Editing a minibinder against a bacterial carboxymuconolactone decarboxylase family protein

Target sequence: MKLKPVDKPKSILLKIAYFLSKREFGKVIAPLRYIYARSTPIMMASYKIITTENKLRLPKEIKILIRYYTAHLNECTFCSNAQEFGAAKEKLKIQKLKELFNFRESTNFTPKEKSLLLYLEEVNLTKTASEQTFENLRSYFNETEIVKITWINATENYFNLMAKPLRLTSDELKFPSSKKIKT

Starting binder, 72 residues: DDDDDDDAAEIDGALLAKAREYKKKYGPPSKKNREAWRRAMAEYFFTGFFDAPAPESDEQQEAILRILEEAM

The two are predicted to dock like this:
């Protein structure tokens, strides 16, 4: 880890956030302890991304696929490990996640899921999508859903860019329940 | 070793200002008004800063109130 931990927060907000992290995750999670405790406005904005996603009407499995595949493409091990815990909590099979880099050949993904994974691959690698890939996606998702998919991918990139350059690469999480970065 | 958030003072100030407002409304935290206090502060904390519903757990709400009381 490139940063020193914040172990004795002075602010009221941070003290409450540390208590809540311990209750939900069994410890003060590394993103909070090393990164987000250093800027309360950034911590609150990052948590707002999480609460906004919870309000979006998309199947939870789809949200997990977006975040997990994006994190894996960005090689953010901390981020993808966090999404694996989320997948287990939502009863998504871990075996299915292991087939993601072979999704085109996998029988564990529907054509709808494959259209999503192809879209995510192109966007994350080229920052756009071909007309063919977009039209294939549109045949399975309406335009509102496509905005939500694109937003979740964009915000996962935000989290990966906060975690990876600052070296959140080896934190192992023990949870009674799966949760992403939480303030 | 104080590396925590230099920007926190404004947010802490907002929390304390709200607590002073509730002190006018309910009186200071006491055994008789504690449920109203913990509910009000938990609701404000979660909706004001996290855009999320307060936890329903009395234990979690109580812990938030205790941290705030120490700061008041």
């Amino acid at each position: 880890m490139k940063l020193k931990p914040v172990d004795k927060p002075k602010s009221i907000l941070l003290k409450i956030a540390y208590f809540l992290s311990k209750r939900e995750f069994g410890k003060v999670i590394a993103p909070l302890r090393y990164i987000y405790a250093r800027s309360t406005p950034i911590m609150m904005a990052s948590y707002k991304i999480i609460t906004t996603e919870n309000k979006l009407r998309l199947p939870k499995e789809i949200k997990i696929l977006i975040r997990y595949y994006t994190a894996h493409l960005n090689e953010c091990t901390f981020c993808s490990n966090a999404q694996e815990f989320g997948a287990a909590k939502e009863k998504l099979k871990i075996q299915k996640l292991k087939e993601l880099f072979n999704f085109r050949e996998s029988t564990n993904f529907t054509p709808k899921e494959k259209s999503l994974l192809l879209y995510l691959e192109e966007v994350n690698l080229t920052k756009t999508a071909s007309e063919q890939t977009f039209e294939n996606l549109r045949s399975y998702f309406n335009e509102t859903e496509i905005v939500k998919i694109t937003w979740i991918n964009a915000t996962e990139n935000y989290f990966n860019l906060m975690a990876k350059p600052l070296r959140l690469t080896s934190d192992e999480l023990k949870f009674p329940s799966s949760k992403k970065i939480k303030t | 070793d104080d590396d925590d958030d230099d920007d926190a003072a404004e947010i802490d100030g907002a929390l304390l200002a709200k607590a002073r407002e509730y002190k006018k409304k309910y009186g200071p935290p006491s055994k008789k008004n504690r449920e109203a206090w913990r509910r009000a502060m938990a609701e404000y904390f979660f909706t004001g800063f996290f855009d999320a519903p307060a936890p329903e757990s009395d234990e979690q709400q109580e812990a938030i109130l205790r941290i705030l009381e120490e700061a008041m």

The site is mostly helical. Target I12, L13, I16, F19 and L20 form a nonpolar stretch, with R23 beyond it, and target T40, P41, M44, Y47 and K48 supply a second surface. The binder meets them with three helices and a loop. All structures and binding effects here are computed, and none comes from experiment. Each step edits the best design so far, called the parent, and only edits from an improved design carry forward.

Step 1. Binder L16 in helix 1 rests against target I12, and binder F50 in helix 2 against target Y47. How does binding shift, if at all, with L16F and F50Y? Prediction: It shifts sharply downward. The variant cannot be placed reliably on the target, so its contacts are unknown. The bulkier ring or the added hydroxyl may fit poorly, but their effects cannot be separated.

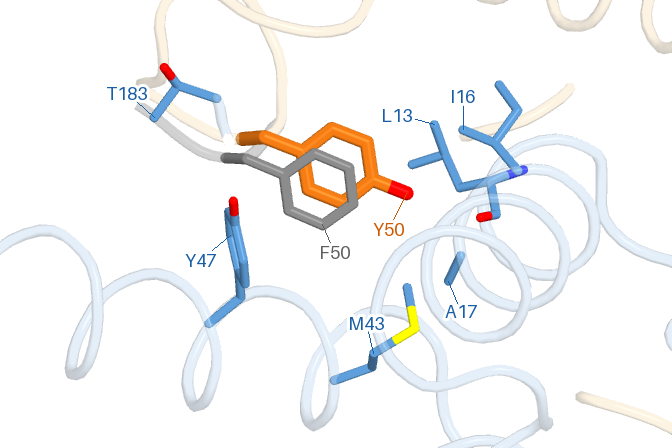
F50Y near target L13, I16, M43 and Y47, with the old side chain gray, the new one orange and target residues blue. Throughout, dashed lines are the polar contacts of just the one model drawn; the discussion ignores those that don't recur across predictions.

Step 2. Binder F45 in helix 2 lies against target L13 and I16. Is the F45L variant a weaker or stronger partner? Prediction: Apparently neither, so the parent stays. Leucine keeps the contact with target I16 and gives up L13, suggesting that a smaller nonpolar side chain is enough here.

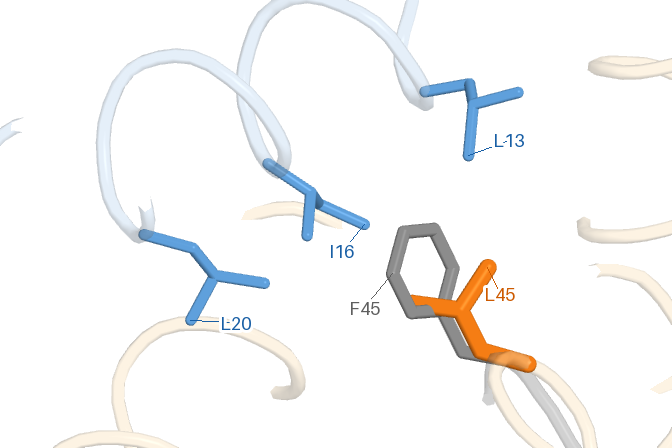
F45L beside target L13, I16 and L20.

Step 3. Binder D12 in helix 1 touches target S11 and I12 and hydrogen-bonds to the backbone of target I12 and L13. Any binding penalty from D12M? Prediction: Yes, a large one. No dependable bound arrangement emerges. Aspartate is well suited to capping exposed backbone NH groups at the start of a helix, and methionine probably cannot replace that anchor.

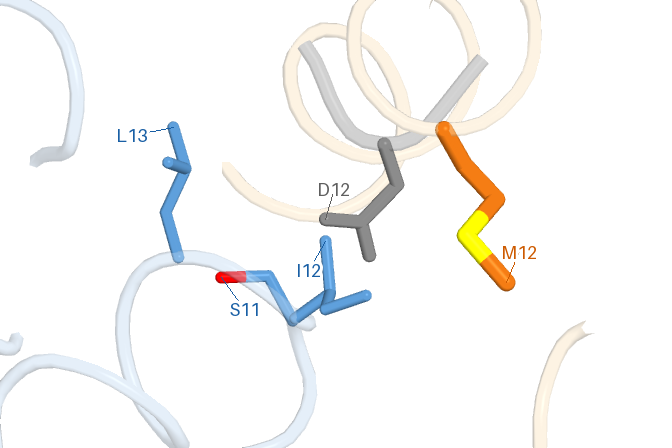
D12M beside target S11, I12 and L13.

Step 4. Binder A8 in helix 1 only grazes target S11 and T40. Does A8H undermine what the parent does well? Prediction: No, it keeps pace, and is not adopted. Histidine contacts target S11, L14, S39 and T40 and hydrogen-bonds to the backbone of target A37, while binder D12 gains a bond to target S11. Binder D4 and D5 lose contacts, however, which may cancel the gains.

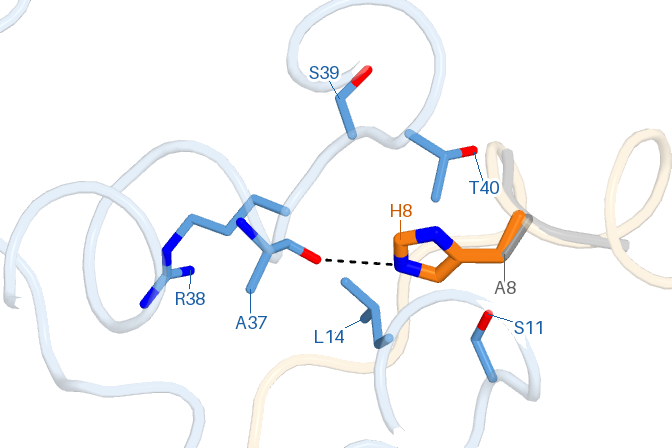
A8H among target S11, L14, A37, R38, S39 and T40.

Step 5. Neither binder A14 in helix 1 nor W37 in helix 2 touches the target consistently. Which way, if any, does binding move with A14G and W37M? Prediction: It moves downward. The binder's placement is uncertain, and the old contacts offer no explanation. Glycine might loosen the helix, or losing tryptophan might weaken the binder's own fold.

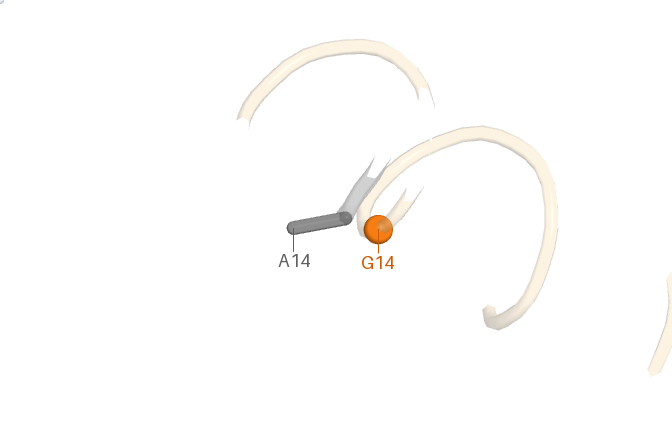
A14G, with no target residue near enough to be drawn.

Step 6. The ring of binder F45 meets target L13 and I16. Does F45E make a weaker or stronger partner? Prediction: Weaker, it appears. The new contacts cannot be assigned with confidence. Since leucine is tolerated here, the likely trouble is a charge set against nonpolar side chains, more than the loss of the ring.

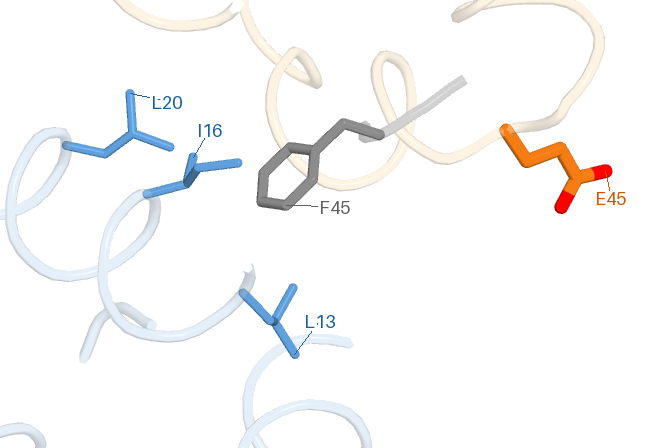
F45E laid onto the parent's pose, near target L13, I16 and L20.

Step 7. In helix 1, binder I11 contacts target L13, T40 and M44, and binder D12 bonds to the target backbone. Binder D51, in the loop, forms salt bridges with target K48 and K55. Is there a binding cost to I11M, D12Y and D51N? Prediction: Yes, a heavy one. No trustworthy complex results. Losing D12 could be enough, as step 3 suggests, though the other edits may contribute.

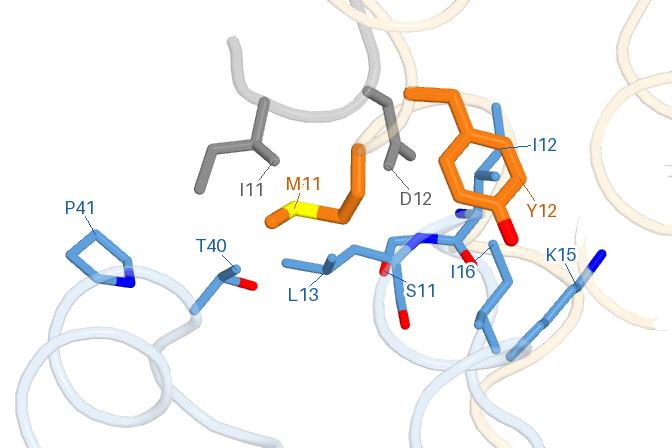
I11M and D12Y laid onto the parent's pose, near target S11, I12, L13 and T40.

Step 8. In the binder's loop, A52 brushes target T51, and binder S57 has no consistent contact. Do A52Q and S57D undermine the parent's binding? Prediction: No, they build on it greatly, and this variant becomes the parent. D57 forms a salt bridge with target R23, while Q52 only skims target Y47. Binder Q60 gains contact with target F19, though binder I11 and D51 lose some packing. The new charge pair is the likeliest cause, but the edits arrive together.

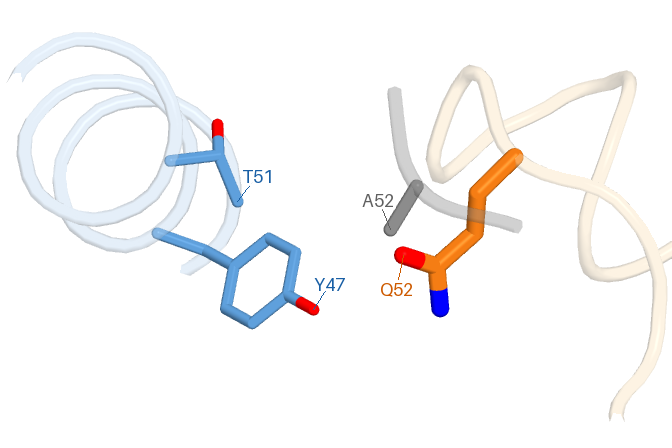
A52Q beside target Y47 and T51.

Step 9. Binder D4 in helix 1 now forms a salt bridge with target K10, as binder E59 in helix 3 does with target R23. How, if at all, do D4I and E59I shift binding? Prediction: It doesn't shift appreciably, and the parent stands. I4 lightly touches target R38, while I59 and binder D57 both lean against target R23. Packing along the arginine may compensate for the lost charge pairs.

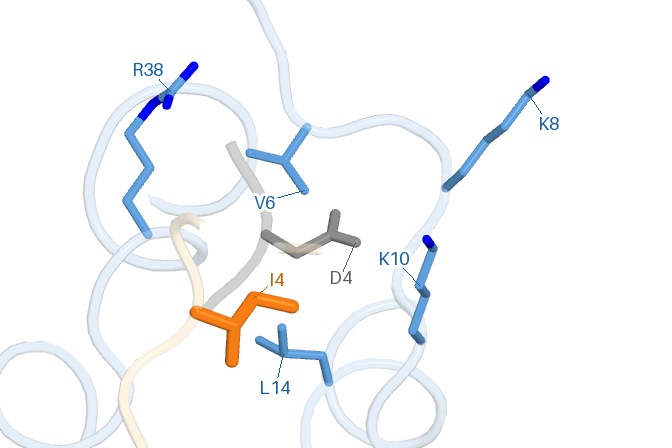
D4I near target V6, K8, K10, L14 and R38.

Step 10. Binder D57 and E59 both pair with the positive charge of target R23. Is the variant with D57V and E59P a weaker or stronger partner? Prediction: Much weaker, it appears. Its position on the target is unresolved. Removing both acids probably leaves the arginine without a charge partner, and proline may also distort helix 3.

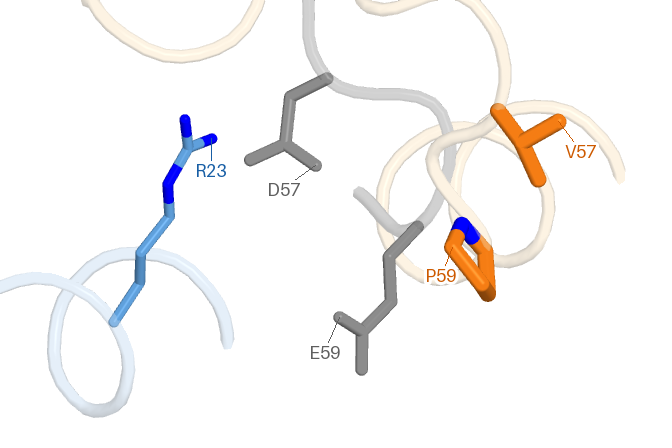
D57V and E59P beside target R23.

Step 11. Binder L15 in helix 1 touches target I12, binder D57 pairs with target R23, and binder A63 in helix 3 meets target F19. Any penalty from L15F, D57A and A63L? Prediction: Yes, a steep one. F15 and L63 keep the same partners, but A57 loses hold of the target. Binder L68 also leaves target I12, while binder F49 reaches target L13. The missing salt bridge is a plausible cause, though crowding by the larger residues is possible too.

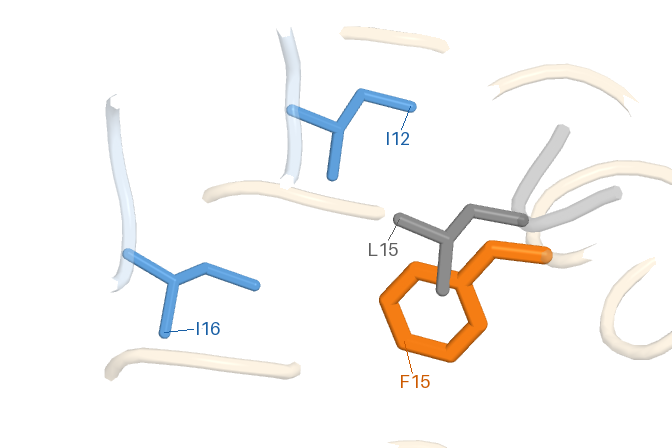
L15F beside target I12 and I16.

Step 12. Binder F49 in helix 2 now makes only slight contact with target M44, and binder E59 pairs with target R23. Do F49A and E59A undercut the parent? Prediction: Yes, severely. A49 just reaches target L13 and M44, and A59 just reaches target F19 and R23. Unlike isoleucine in step 9, alanine at 59 offers little packing in place of the charge. Losing F49 may also hollow the binder's core.

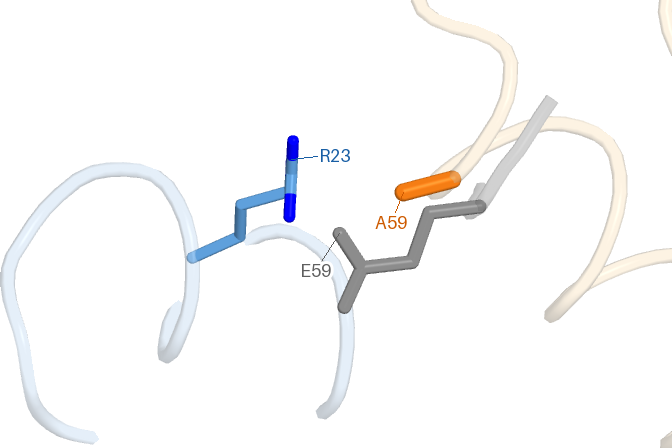
E59A beside target R23.

Step 13. Binder E21 in helix 1 has no lasting target contact, while the loop's D51 and D57 pair with target K48 and R23, respectively. Where does binding go with E21A, D51G and D57S? Prediction: It goes far downward. No reliable binding geometry is found. Stripping the loop of these salt bridges is the likely reason, perhaps compounded by glycine's flexibility.

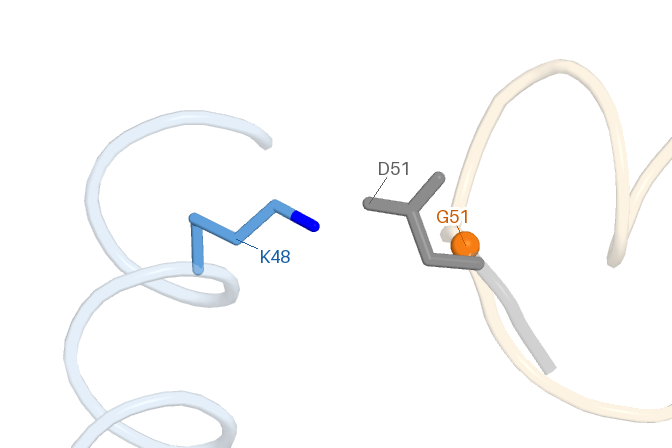
D51G beside target K48.

Step 14. Binder D57 reaches from the loop to form its salt bridge with target R23. Is the D57E variant a weaker or stronger partner? Prediction: Far weaker, it appears. Glutamate keeps the charge yet makes only glancing contact with the arginine. Its extra methylene probably misplaces the carboxylate, implying that geometry matters here as well as charge.

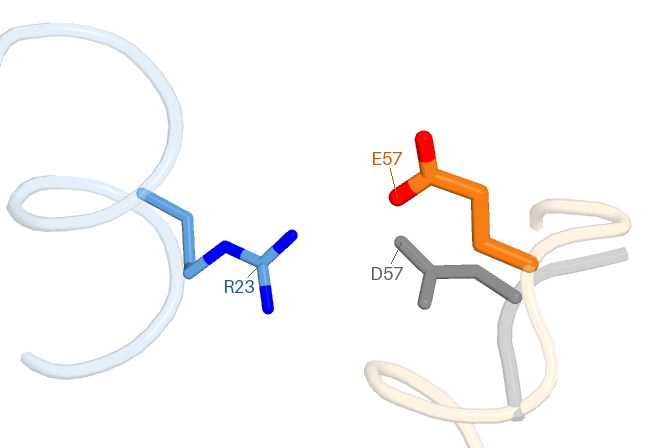
D57E beside target R23.

Step 15. Binder D7 in helix 1 sits against target P41. Does D7L carry a binding penalty? Prediction: None; it's a bonus, and L7 joins the parent. Leucine contacts target T40, P41 and M44. Binder I11 regains target M44 and binder Q52 meets target T51, though binder L15 leaves target I12. A nonpolar side chain probably covers the proline and methionine better than an acid, which is costly to bury.

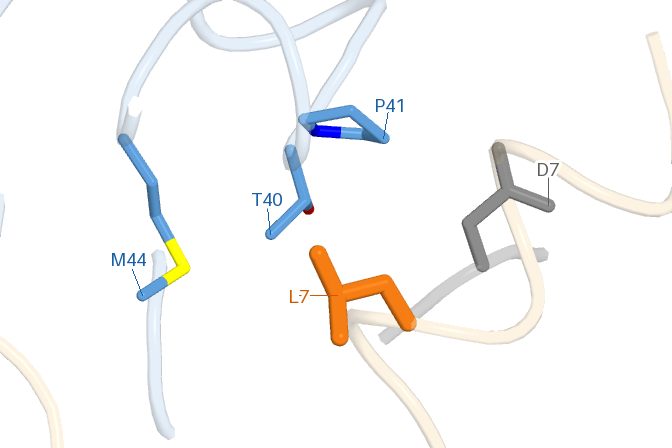
D7L near target T40, P41 and M44, with the old binder laid onto the new pose.

Step 16. In helix 1, binder D5 now lacks a regular contact, and D12 bonds to the backbone of target I12 and L13. Binder I64 in helix 3 rests on target I16. Do D5E, D12E and I64R undermine the parent's binding? Prediction: Yes, badly. The binder shifts position, neither new glutamate engages steadily, and R64 only grazes target F19. Binder D3 and D4 gain contacts as I11, L16 and Q52 lose some. Lengthening the anchor at 12 or bringing a charge to the nonpolar stretch could each be responsible.

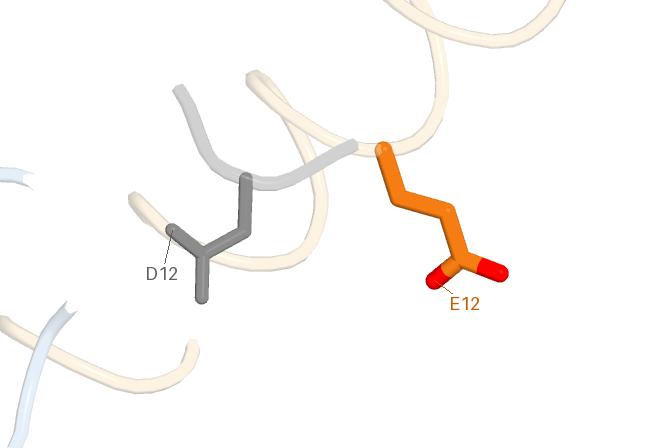
D12E, with the old binder laid onto the new pose and no target residue near enough to be drawn.

Step 17. Binder F45 touches target L13 and I16. In helix 3, binder Q60 lies against target F19, L20 and R23, while binder R66 has no consistent contact. How does binding shift, if at all, with F45L, Q60I and R66Q? Prediction: It shifts upward, and all three edits are kept. L45 contacts target I16, I60 contacts target L20 and R23, and Q66 stays unengaged. Binder F46 loses target L20. Since F45L alone is neutral in step 2, isoleucine's better match to a nonpolar surface is a reasonable guess, but Q60I and R66Q are not tested separately.

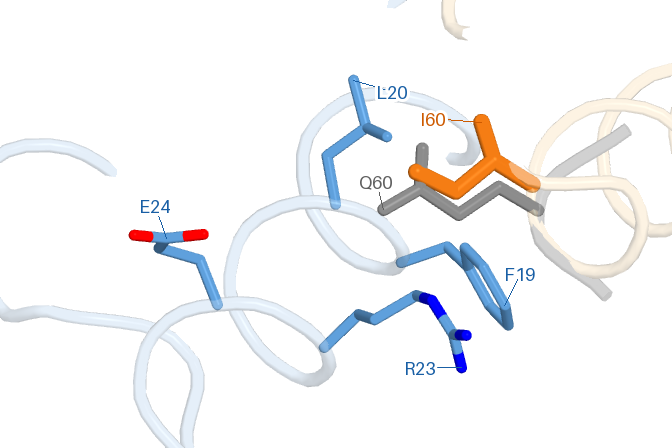
Q60I beside target F19, L20, R23 and E24.

The best design overall carries D7L, F45L, A52Q, S57D, Q60I and R66Q. It is predicted to bind far better than the start, with a confidently modelled interface.

Final binder: DDDDDDLAAEIDGALLAKAREYKKKYGPPSKKNREAWRRAMAEYLFTGFFDQPAPEDDEIQEAILQILEEAM

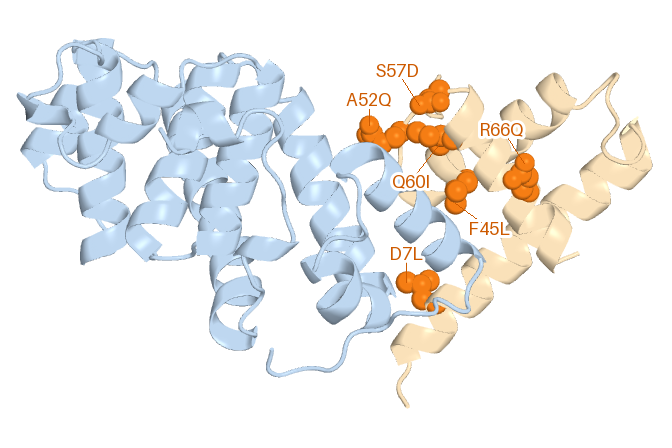
The whole final complex, with the target pale blue, the binder pale orange and side chains that differ from the start as orange spheres.

For this target, the predictions favor nonpolar coverage held in place by short acids. The clearest preferences are aspartate at binder 12, bonding to the backbone of target I12 and L13, and aspartate at binder 57, pairing with target R23. Binder E59 also meets that arginine, although isoleucine appears tolerable there. Binder D51 pairs with target K48 but is never edited alone.

The favored nonpolar surface puts binder L7 over target T40 and P41, and binder I11 and F50 against target L13 and M44, with that ring also reaching target Y47. Binder L16, L45, I60, A63, I64, I67, L68 and A71 cover the stretch from target I12 to L20. The predictions argue against replacing the aspartates at 12 and 57, even with glutamate at 57, and against an acid at 45. They also counsel caution with edits that might loosen the fold, and show that added contacts, as at binder 8, need not improve a design.